Editing an antibody Fv against a bacterial cold shock domain

The target was a bacterial cold shock domain-containing protein: MATGTIKKLVGDRGFGFIQTEDGSDIFFHRSQVEGDAFDTLREGQTVSYEKGTDPRRGKPQAEKVSPA

The starting binder was an antibody Fv: VH: QVQLQQSGPELVKPGASVKMSCKASGYTFTKFNIGWVKQRTGQGLEWIGEILLKSDKKYYNEKFKDKATLTADKSSNTAYMQLSSLTSEDSAVYFCARLNIRLFYSLDYWGQGTTVTVSS VL: DIELTQSPASLSASVGETVTITCRASGNIIDFLAWYQQKQGKSPQLLVYKASKLADGVPSRFSGSGSGTQYSLKINSLQPEDFGSYYCQHNDYEPLGTFGGGTKLEIK

Predicted complex (target, then binder):
Amino acid sequence: MATGTIKKLVGDRGFGFIQTEDGSDIFFHRSQVEGDAFDTLREGQTVSYEKGTDPRRGKPQAEKVSPA
Amino acid sequence: QVQLQQSGPELVKPGASVKMSCKASGYTFTKFNIGWVKQRTGQGLEWIGEILLKSDKKYYNEKFKDKATLTADKSSNTAYMQLSSLTSEDSAVYFCARLNIRLFYSLDYWGQGTTVTVSS
Amino acid sequence: DIELTQSPASLSASVGETVTITCRASGNIIDFLAWYQQKQGKSPQLLVYKASKLADGVPSRFSGSGSGTQYSLKINSLQPEDFGSYYCQHNDYEPLGTFGGGTKLEIK
């Protein structure tokens, strides 16, 4: 379980990026937001997440994203 | 009720261009994307591309990037597709459909189709 | 680019039978798969999204399943109105969608 800040939301494609504590960015898809709550998220909001891997891209992604 | 109303059939000559329309009603136009699909008689569905109505970005299947041009008029809730340099291969029914990212990018409402017939 | 191989291309069945149509993806599409029904002379209609979720108003005799690269549409107890063509489609947050080749379901 990690904490970060929503850096960017790309609402018309349904994904965003979380800035991690180390200052790097991690991608997440709307389906990884708990409770179907992607549309309630705002840039600058603090969230908790788990690190995982996007099987389609083979790249890191945030999973189980929820307000902190 | 969500509705996509497409323009009527087109009979055009080889080498010409055609522009068809897809008028949306019953929902907030800019909250969804519009996809375009080709179907030749007795054939399957081919993805042409999509227009993202909030950002005005367009994405095309490589097969159609020199054939189709997607535009929209937000004031009239209408999406357009222009096909250029028409050949007999372009004779088909063309559908517009609402792309819903909340339904995992599925096409949840479809227009009735616009038939394009290219004849000499 | 993702390619979808749909099988069979055509299928004959009787009312009351159960049929299964398959869609194989050239790479892992993580359940970003939809199924559409197209009746003769009509526009396609959404049946299933996210591999297994029924669209509103779709009868429960339709079900989608699968994961990774292998997906199926099952139609239990076929009704006369179920005959027509079926297409799988992949689309996701990378914006290039693709359709399977289709399956024509005919009355036996």
């Amino acid at each position: 379980m990690a904490t970060g800040t929503i850096k960017k939301l790309v609402g018309d494609r349904g994904f965003g990026f979380i800035q991690t504590e180390d200052g790097s960015d991690i991608f997440f898809h709307r389906s990884q937001v708990e409770g179907d709550a992607f549309d309630t998220l705002r840039e600058g909001q603090t969230v908790s997440y788990e690190k995982g891997t996007d099987p389609r891209r083979g790249k890191p992604q945030a999973e189980k994203v929820s307000p902190a | 009720q969500v509705q996509l109303q497409q323009s009527g059939p087109e009979l055009v000559k080889p080498g010409a261009s055609v522009k068809m329309s897809c008028k949306a009603s019953g929902y907030t136009f800019t909250k969804f994307n519009i996809g375009w699909v080709k179907q030749r008689t007795g054939q399957g569905l081919e993805w042409i591309g999509e227009i993202l109505l909030k950002s005005d970005k367009k994405y095309y299947n490589e097969k159609f990037k020199d054939k189709a041009t997607l535009t929209a008029d937000k004031s009239s809730n209408t999406a357009y597709m222009q096909l250029s340099s028409l050949t007999s291969e372009d004779s088909a029914v063309y559908f517009c459909a609402r792309l819903n990212i909340r339904l995992f990018y599925s096409l949840d409402y479809w227009g009735q189709g616009t038939t394009v017939t290219v004849s000499s | 680019d993702i390619e979808l191989t749909q099988s069979p291309a055509s299928l004959s069945a009787s009312v009351g039978e159960t049929v299964t149509i398959t869609c194989r993806a050239s790479g892992n599409i993580i359940d970003f798969l939809a199924w559409y029904q197209q009746k003769q002379g009509k526009s396609p209609q959404l049946l299933v999204y996210k591999a297994s979720k029924l669209a509103d108003g779709v009868p429960s005799r339709f079900s989608g399943s699968g994961s990774g690269t292998q997906y199926s549409l099952k139609i239990n107890s076929l009704q006369p109105e179920d005959f027509g063509s079926y297409y799988c489609q992949h689309n996701d947050y990378e914006p290039l969608g693709t359709f399977g080749g289709g399956t024509k379901l005919e009355i036996k």

The site on the target comprised a loop carrying Gly11, Asp12 and Arg13, a strand surface with Phe15, Phe27 and His29, the neighbouring Arg30 and Ser31, and another loop bearing Pro55, Arg56 and Arg57. All structures and binding effects described here were computed, and none was measured.

Residues are numbered sequentially along each chain, without an antibody numbering scheme. Each mutant was compared with the parent, meaning the best design up to that point.

1. Light-chain Ile30 to Met and Tyr93 to Lys, applied together, yielded a far looser predicted binder. In the parent, Ile30 in CDR-L1 lay against the target's Pro55 and Arg56. Tyr93 in CDR-L3 covered target Phe15, Phe27 and His29 and hydrogen-bonded to Asp54. The mutant had no reliable pose. Lysine may have been unwelcome among the target's arginines, but the edits could not be separated.

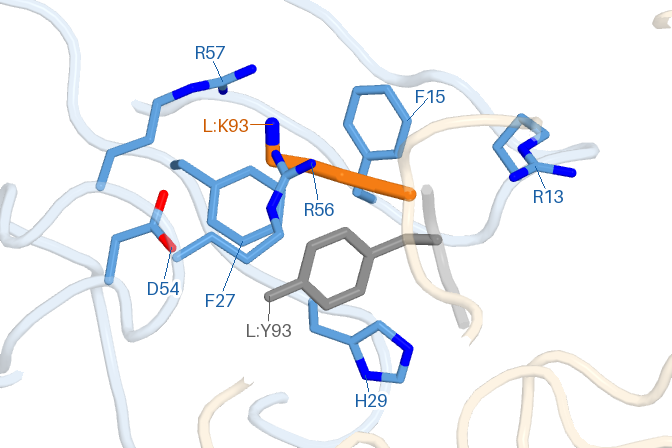
Light-chain Tyr93 to Lys near target Phe15, Phe27 and His29, with the old side chain gray, the new one orange and target residues blue. Dashes in these pictures mark polar contacts in a single prediction; the text counts only contacts that most of the models share.

2. When introduced together, light-chain Asp92 to Ser and Tyr93 to Phe impaired predicted binding. Asp92 had packed and formed a salt bridge with target Arg56, and hydrogen-bonded through backbone to Arg13; serine offered only a hydrogen bond to Arg56. Phenylalanine kept the aromatic packing but, lacking a hydroxyl, lost the bond to target Asp54. Heavy-chain Ile101 also stopped packing on target Asp12. The polar losses were a plausible cause.

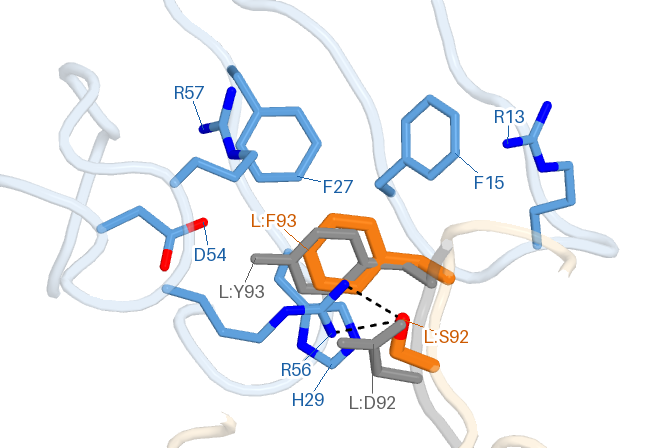
Light-chain Asp92 to Ser and Tyr93 to Phe, with target Arg13, Asp54 and Arg56.

3. Relative to the parent, heavy-chain Tyr105 to Thr with light-chain Ile30 to Trp was predicted to strongly disfavor complex formation. Tyr105 in CDR-H3 had rested on target Arg13, hydrogen-bonding to its backbone and to His29. Threonine was probably too short to span these partners, and tryptophan may have crowded the target's Pro55 loop. No dependable structure emerged to test either idea.

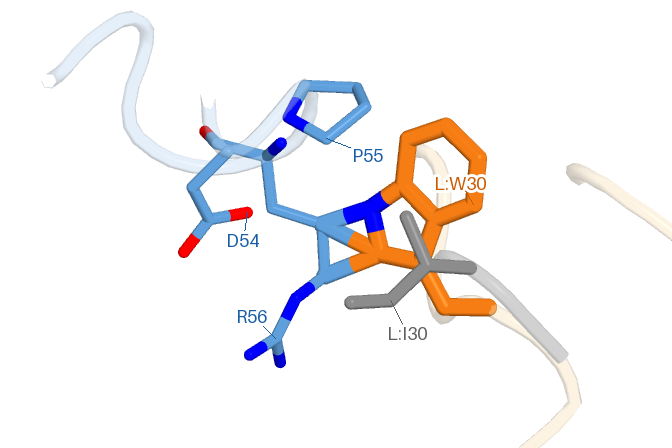
Light-chain Ile30 to Trp beside target Pro55 and Arg56.

4. With heavy-chain Ser55 to Gly and light-chain Ile30 to Met engineered in, the binder became a much looser predicted partner. Ser55 in CDR-H2 had held target Asp12 through both backbone and side-chain hydrogen bonds, and glycine has no hydroxyl to offer. The complex could not be placed with confidence. Met30 had also appeared in mutant 1, so the serine's loss could not take the blame alone.

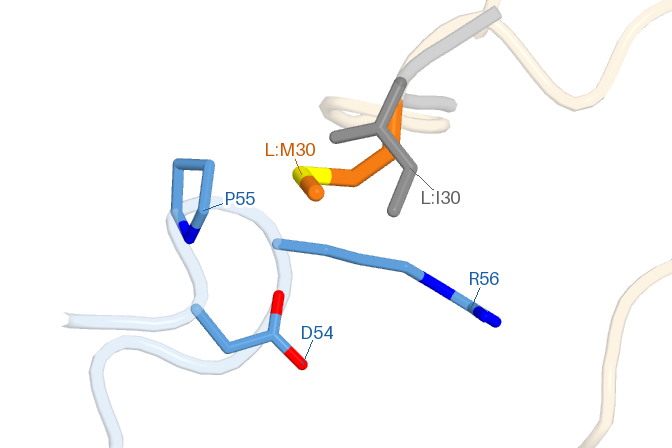
Light-chain Ile30 to Met beside target Pro55 and Arg56.

5. Heavy-chain Leu52 to Val with Ile101 to Lys was computed to be highly unfavorable. Leu52 in CDR-H2 had packed against target Asp12 and Arg13, and Ile101 in CDR-H3 against Asp12. The mutant's pose was uncertain, but valine shortened a packing side chain, and lysine may have brought positive charge too near the target's Arg13 and Arg30.

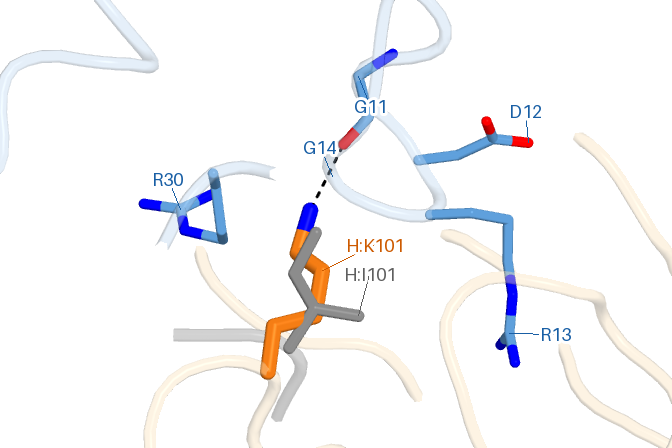
Heavy-chain Ile101 to Lys near target Asp12, Arg13 and Arg30.

6. Heavy-chain Tyr105 to Thr and light-chain Phe32 to Asn yielded a far looser binder in the model. Both original rings had met target His29, the tyrosine by a hydrogen bond and the CDR-L1 phenylalanine by packing. Smaller polar side chains probably left that histidine poorly supported, although no trustworthy pose was obtained.

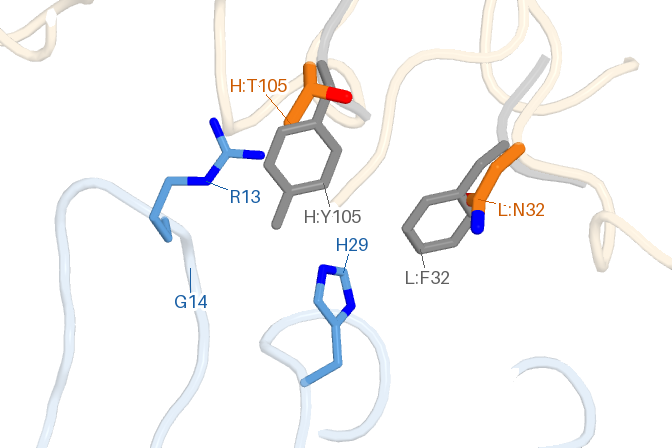
Heavy-chain Tyr105 to Thr and light-chain Phe32 to Asn, overlaid on the parent's pose, with target Arg13 and His29.

7. Introducing heavy-chain Lys54 to Arg and light-chain Ile30 to Ala improved predicted binding, and this mutant became the parent. Lys54 in CDR-H2 had only grazed target Asp12, and arginine similarly grazed Gly11 and Asp12. Alanine reduced the packing on target Pro55 and Arg56 to a light touch. Meanwhile, light-chain Tyr93 gained packing on Arg56, and heavy-chain Ile101 lost its packing on Asp12. The smaller residue perhaps let the target's Arg56 loop settle, though neither edit was tested alone.

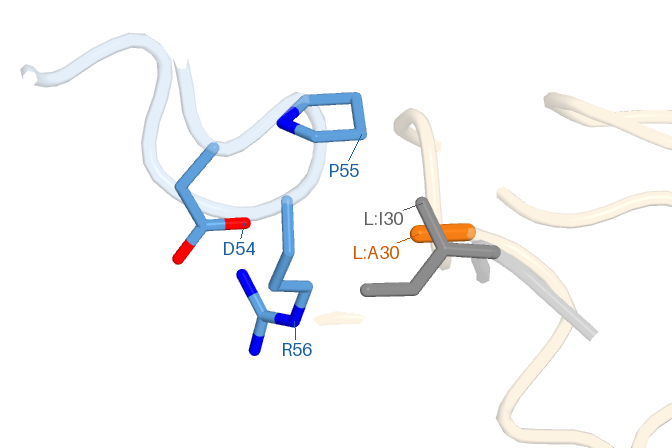
Light-chain Ile30 to Ala beside target Pro55 and Arg56.

8. Compared with this parent, heavy-chain Phe104 to Arg with light-chain Tyr93 to Asn strongly disfavored the modelled complex. Phe104 in CDR-H3 had packed on target Ser31, which arginine scarcely reached. Asparagine kept the backbone bond to target Arg13 and the packing on His29, but gave up the packing on Phe15, Phe27, Arg56 and Arg57 and exchanged a hydrogen bond to Asp54 for one to Arg56. Light-chain Phe32 gained packing on Arg56. Lost packing or added positive charge could have explained the result.

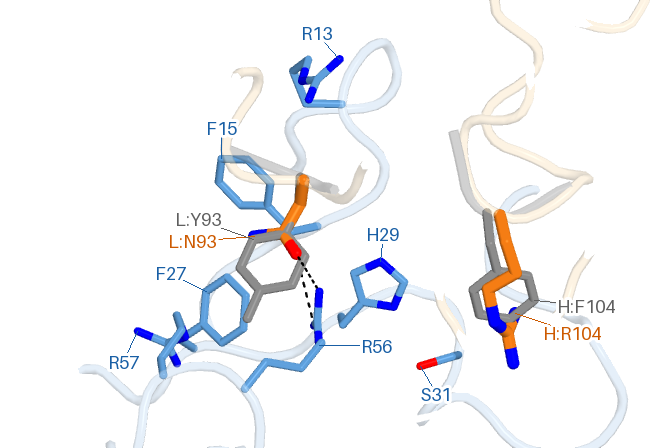
Heavy-chain Phe104 to Arg and light-chain Tyr93 to Asn, with target Phe15, Phe27, Ser31 and Arg56.

9. With light-chain Asn91 to Gly and Tyr93 to Asn engineered in, the binder became a tighter predicted partner, and both edits were carried forward. Asn91 in CDR-L3 had only brushed target Arg13, and glycine made no lasting contact. Asn93 again bonded to target Arg13 and Arg56 in place of tyrosine's Arg13 and Asp54, but now packed on Phe15 as well as His29. Light-chain Phe32 again gained Arg56. The contrast with mutant 8 suggested that heavy-chain Arg104 had been harmful, that glycine helped the loop accommodate Asn93, or both.

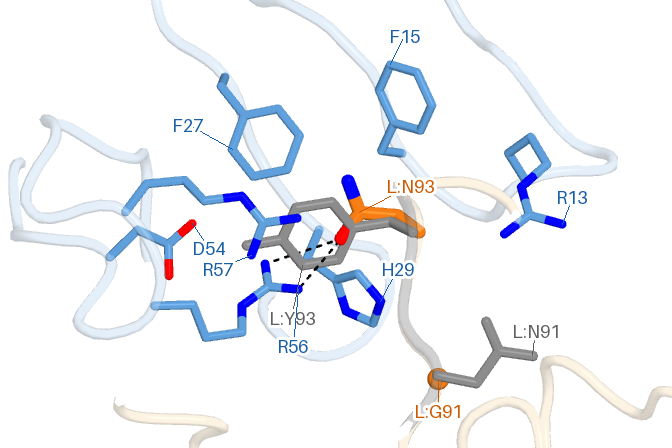
Light-chain Asn91 to Gly and Tyr93 to Asn, with target Arg13, Phe15, His29 and Arg56.

10. Heavy-chain Arg54 to Gln with light-chain Ala30 to Tyr was predicted to be very unfavorable. Arg54 had made only glancing contact with target Gly11 and Asp12, while Ala30 by now packed on Arg56. No convincing pose was found. The ring may have been too bulky, or removing a positive charge near target Asp12 may have mattered.

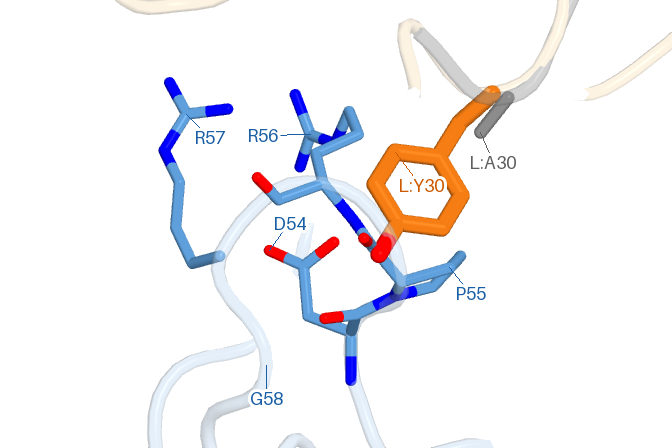
Light-chain Ala30 to Tyr, overlaid on the parent's pose, beside target Pro55, Arg56 and Arg57.

11. Heavy-chain Leu52 to Asn, applied alone, yielded a looser predicted binder. Asparagine gained a hydrogen bond to target Asp12 but lost leucine's packing on Asp12 and Arg13. Heavy-chain Asn33 in CDR-H1 also lost its bond to the Asp12 backbone, and heavy-chain Ser55 its side-chain bond to that residue. Leucine apparently helped seat the target loop for its neighbours, so a new hydrogen bond was a poor trade.

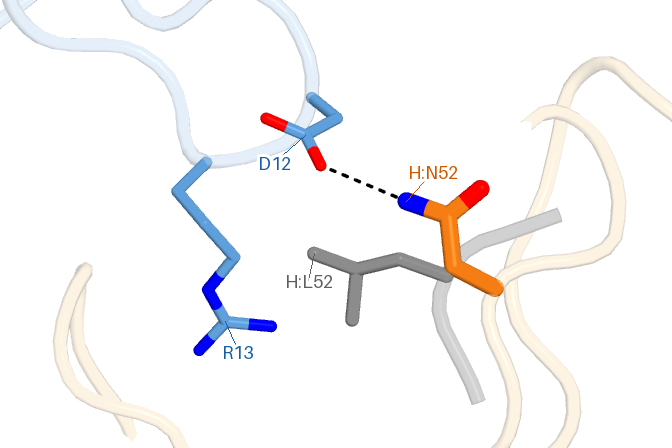
Heavy-chain Leu52 to Asn with target Asp12 and Arg13.

12. When introduced together, heavy-chain Leu52 to Phe and Tyr105 to Ile severely impaired predicted binding. The model gave no clear placement. Isoleucine could not reproduce tyrosine's hydroxyl bonding in the space between target Arg13 and His29, and phenylalanine may have been too large where leucine had fitted against Asp12 and Arg13.

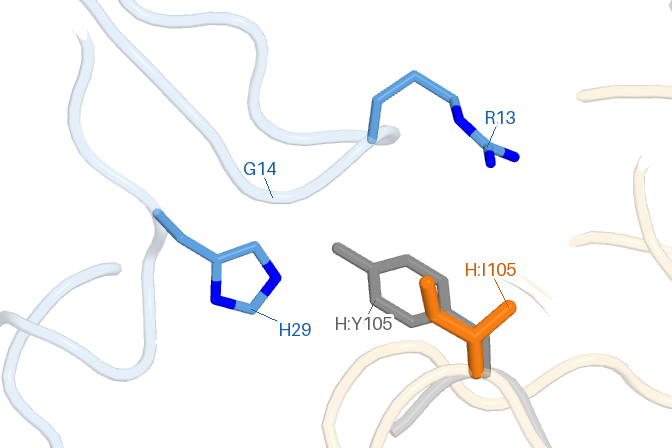
Heavy-chain Tyr105 to Ile, overlaid on the parent's pose, with target Arg13 and His29.

13. Relative to the parent, heavy-chain Phe104 to Asp with light-chain Ala30 to Tyr was expected to greatly disfavor complex formation. The edits replaced the side chains packing on target Ser31 and Arg56, respectively, and left the pose unresolved. Tyr30 recurred from mutant 10, strengthening the suspicion that bulk was unwelcome there and leaving the aspartate's own effect unknown.

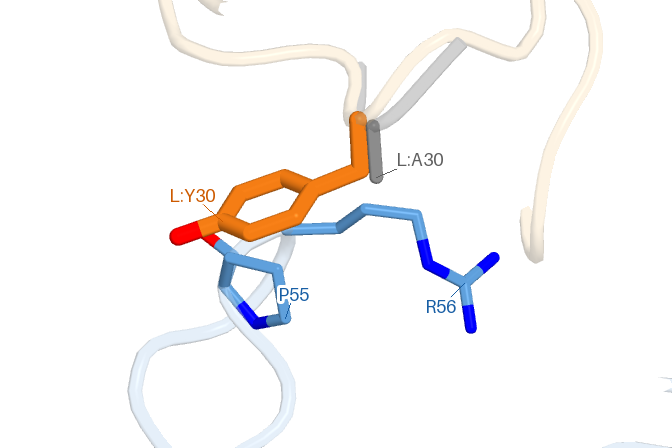
Light-chain Ala30 to Tyr, overlaid on the parent's pose, with target Pro55 and Arg56.

14. With light-chain Glu94 to Trp engineered in, the binder became a looser predicted partner. This CDR-L3 position kept its backbone hydrogen bond to target Arg13, and tryptophan added packing on Phe27 and Arg57. The contacts therefore did not explain the decline. Glutamate's charge may have suited the arginine-rich surface even without a steady salt bridge in this parent.

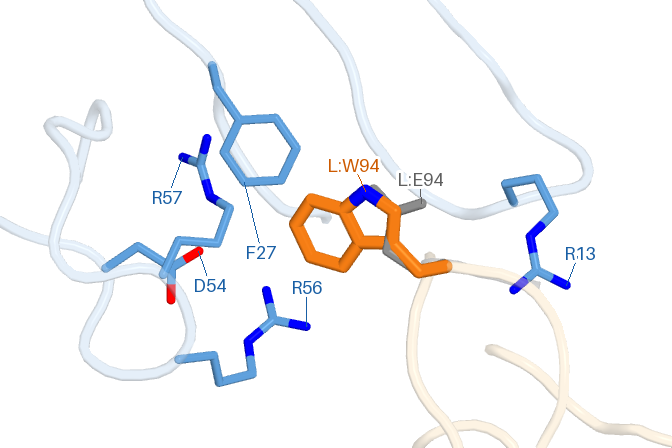
Light-chain Glu94 to Trp with target Arg13, Phe27 and Arg57.

15. Heavy-chain Ile101 to Val was computed to be favorable and passed into the parent. Isoleucine had skimmed target Gly11, Asp12, Arg13, Gly14 and Arg30, and valine skimmed the same residues except Gly11. No new contact accounted for the gain; trimming a methyl group possibly eased crowding while preserving a branched, nonpolar side chain.

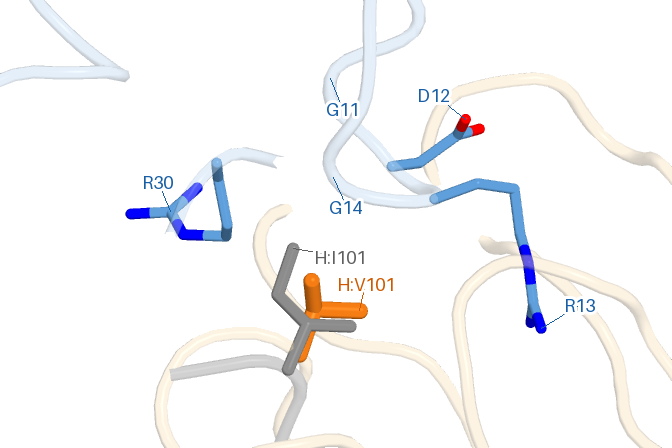
Heavy-chain Ile101 to Val near target Gly11, Asp12, Arg13 and Arg30.

16. Heavy-chain Val101 to Ala and Tyr105 to Asn, applied together, yielded a much looser predicted binder with no well-defined pose. Val101 had touched the target only lightly, whereas Tyr105 had packed on Arg13 and bridged its backbone to His29. Losing the tyrosine seemed the likelier cause, though alanine may also have been too small.

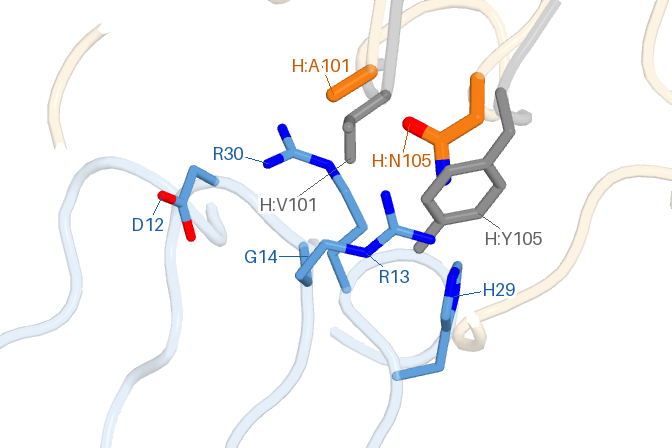
Heavy-chain Val101 to Ala and Tyr105 to Asn, overlaid on the parent's pose, with target Arg13, His29 and Arg30.

The best design overall was mutant 15, which had a confidently modelled interface and was predicted to bind far better than the starting Fv. It carried heavy-chain Lys54 to Arg and Ile101 to Val, plus light-chain Ile30 to Ala, Asn91 to Gly and Tyr93 to Asn.

Its sequence was: VH: QVQLQQSGPELVKPGASVKMSCKASGYTFTKFNIGWVKQRTGQGLEWIGEILLRSDKKYYNEKFKDKATLTADKSSNTAYMQLSSLTSEDSAVYFCARLNVRLFYSLDYWGQGTTVTVSS VL: DIELTQSPASLSASVGETVTITCRASGNIADFLAWYQQKQGKSPQLLVYKASKLADGVPSRFSGSGSGTQYSLKINSLQPEDFGSYYCQHGDNEPLGTFGGGTKLEIK

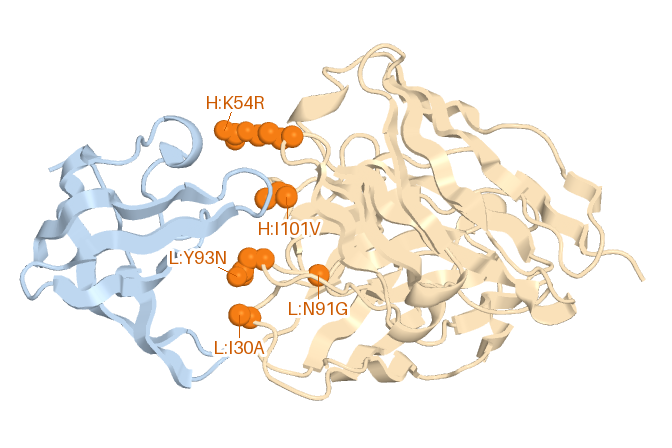
The final complex, with the target pale blue, the binder pale orange and side chains that differ from the start as orange spheres.

The predictions favored a binder that enclosed the target's Asp12 and Arg13. Heavy-chain Asn33 and Ser55 supplied hydrogen bonds to Asp12, Glu50 a salt bridge to Arg13, and Leu52 medium-sized nonpolar packing on both. Light-chain residues 92 to 94 added backbone bonds to Arg13. Heavy-chain Tyr105 linked that arginine to target His29; every mutant lacking it fared far worse, although each carried a second edit.

Elsewhere, the predictions favored aromatic rings at heavy-chain 104, against target Ser31, and light-chain 32, against His29 and Arg56, along with acids at light-chain 92 and 94. Compact side chains suited heavy-chain 101 (valine) and light-chain 30 (alanine, alongside heavy-chain Arg54). Light-chain Asn93, accompanied by Gly91, covered target Phe15, Phe27 and His29 while bonding to Arg56.

The changes to avoid, mostly inferred from paired edits, were bulk at light-chain 30 or 94, a polar replacement for heavy-chain Leu52, loss of heavy-chain Tyr105, and new positive charge facing the target's arginines.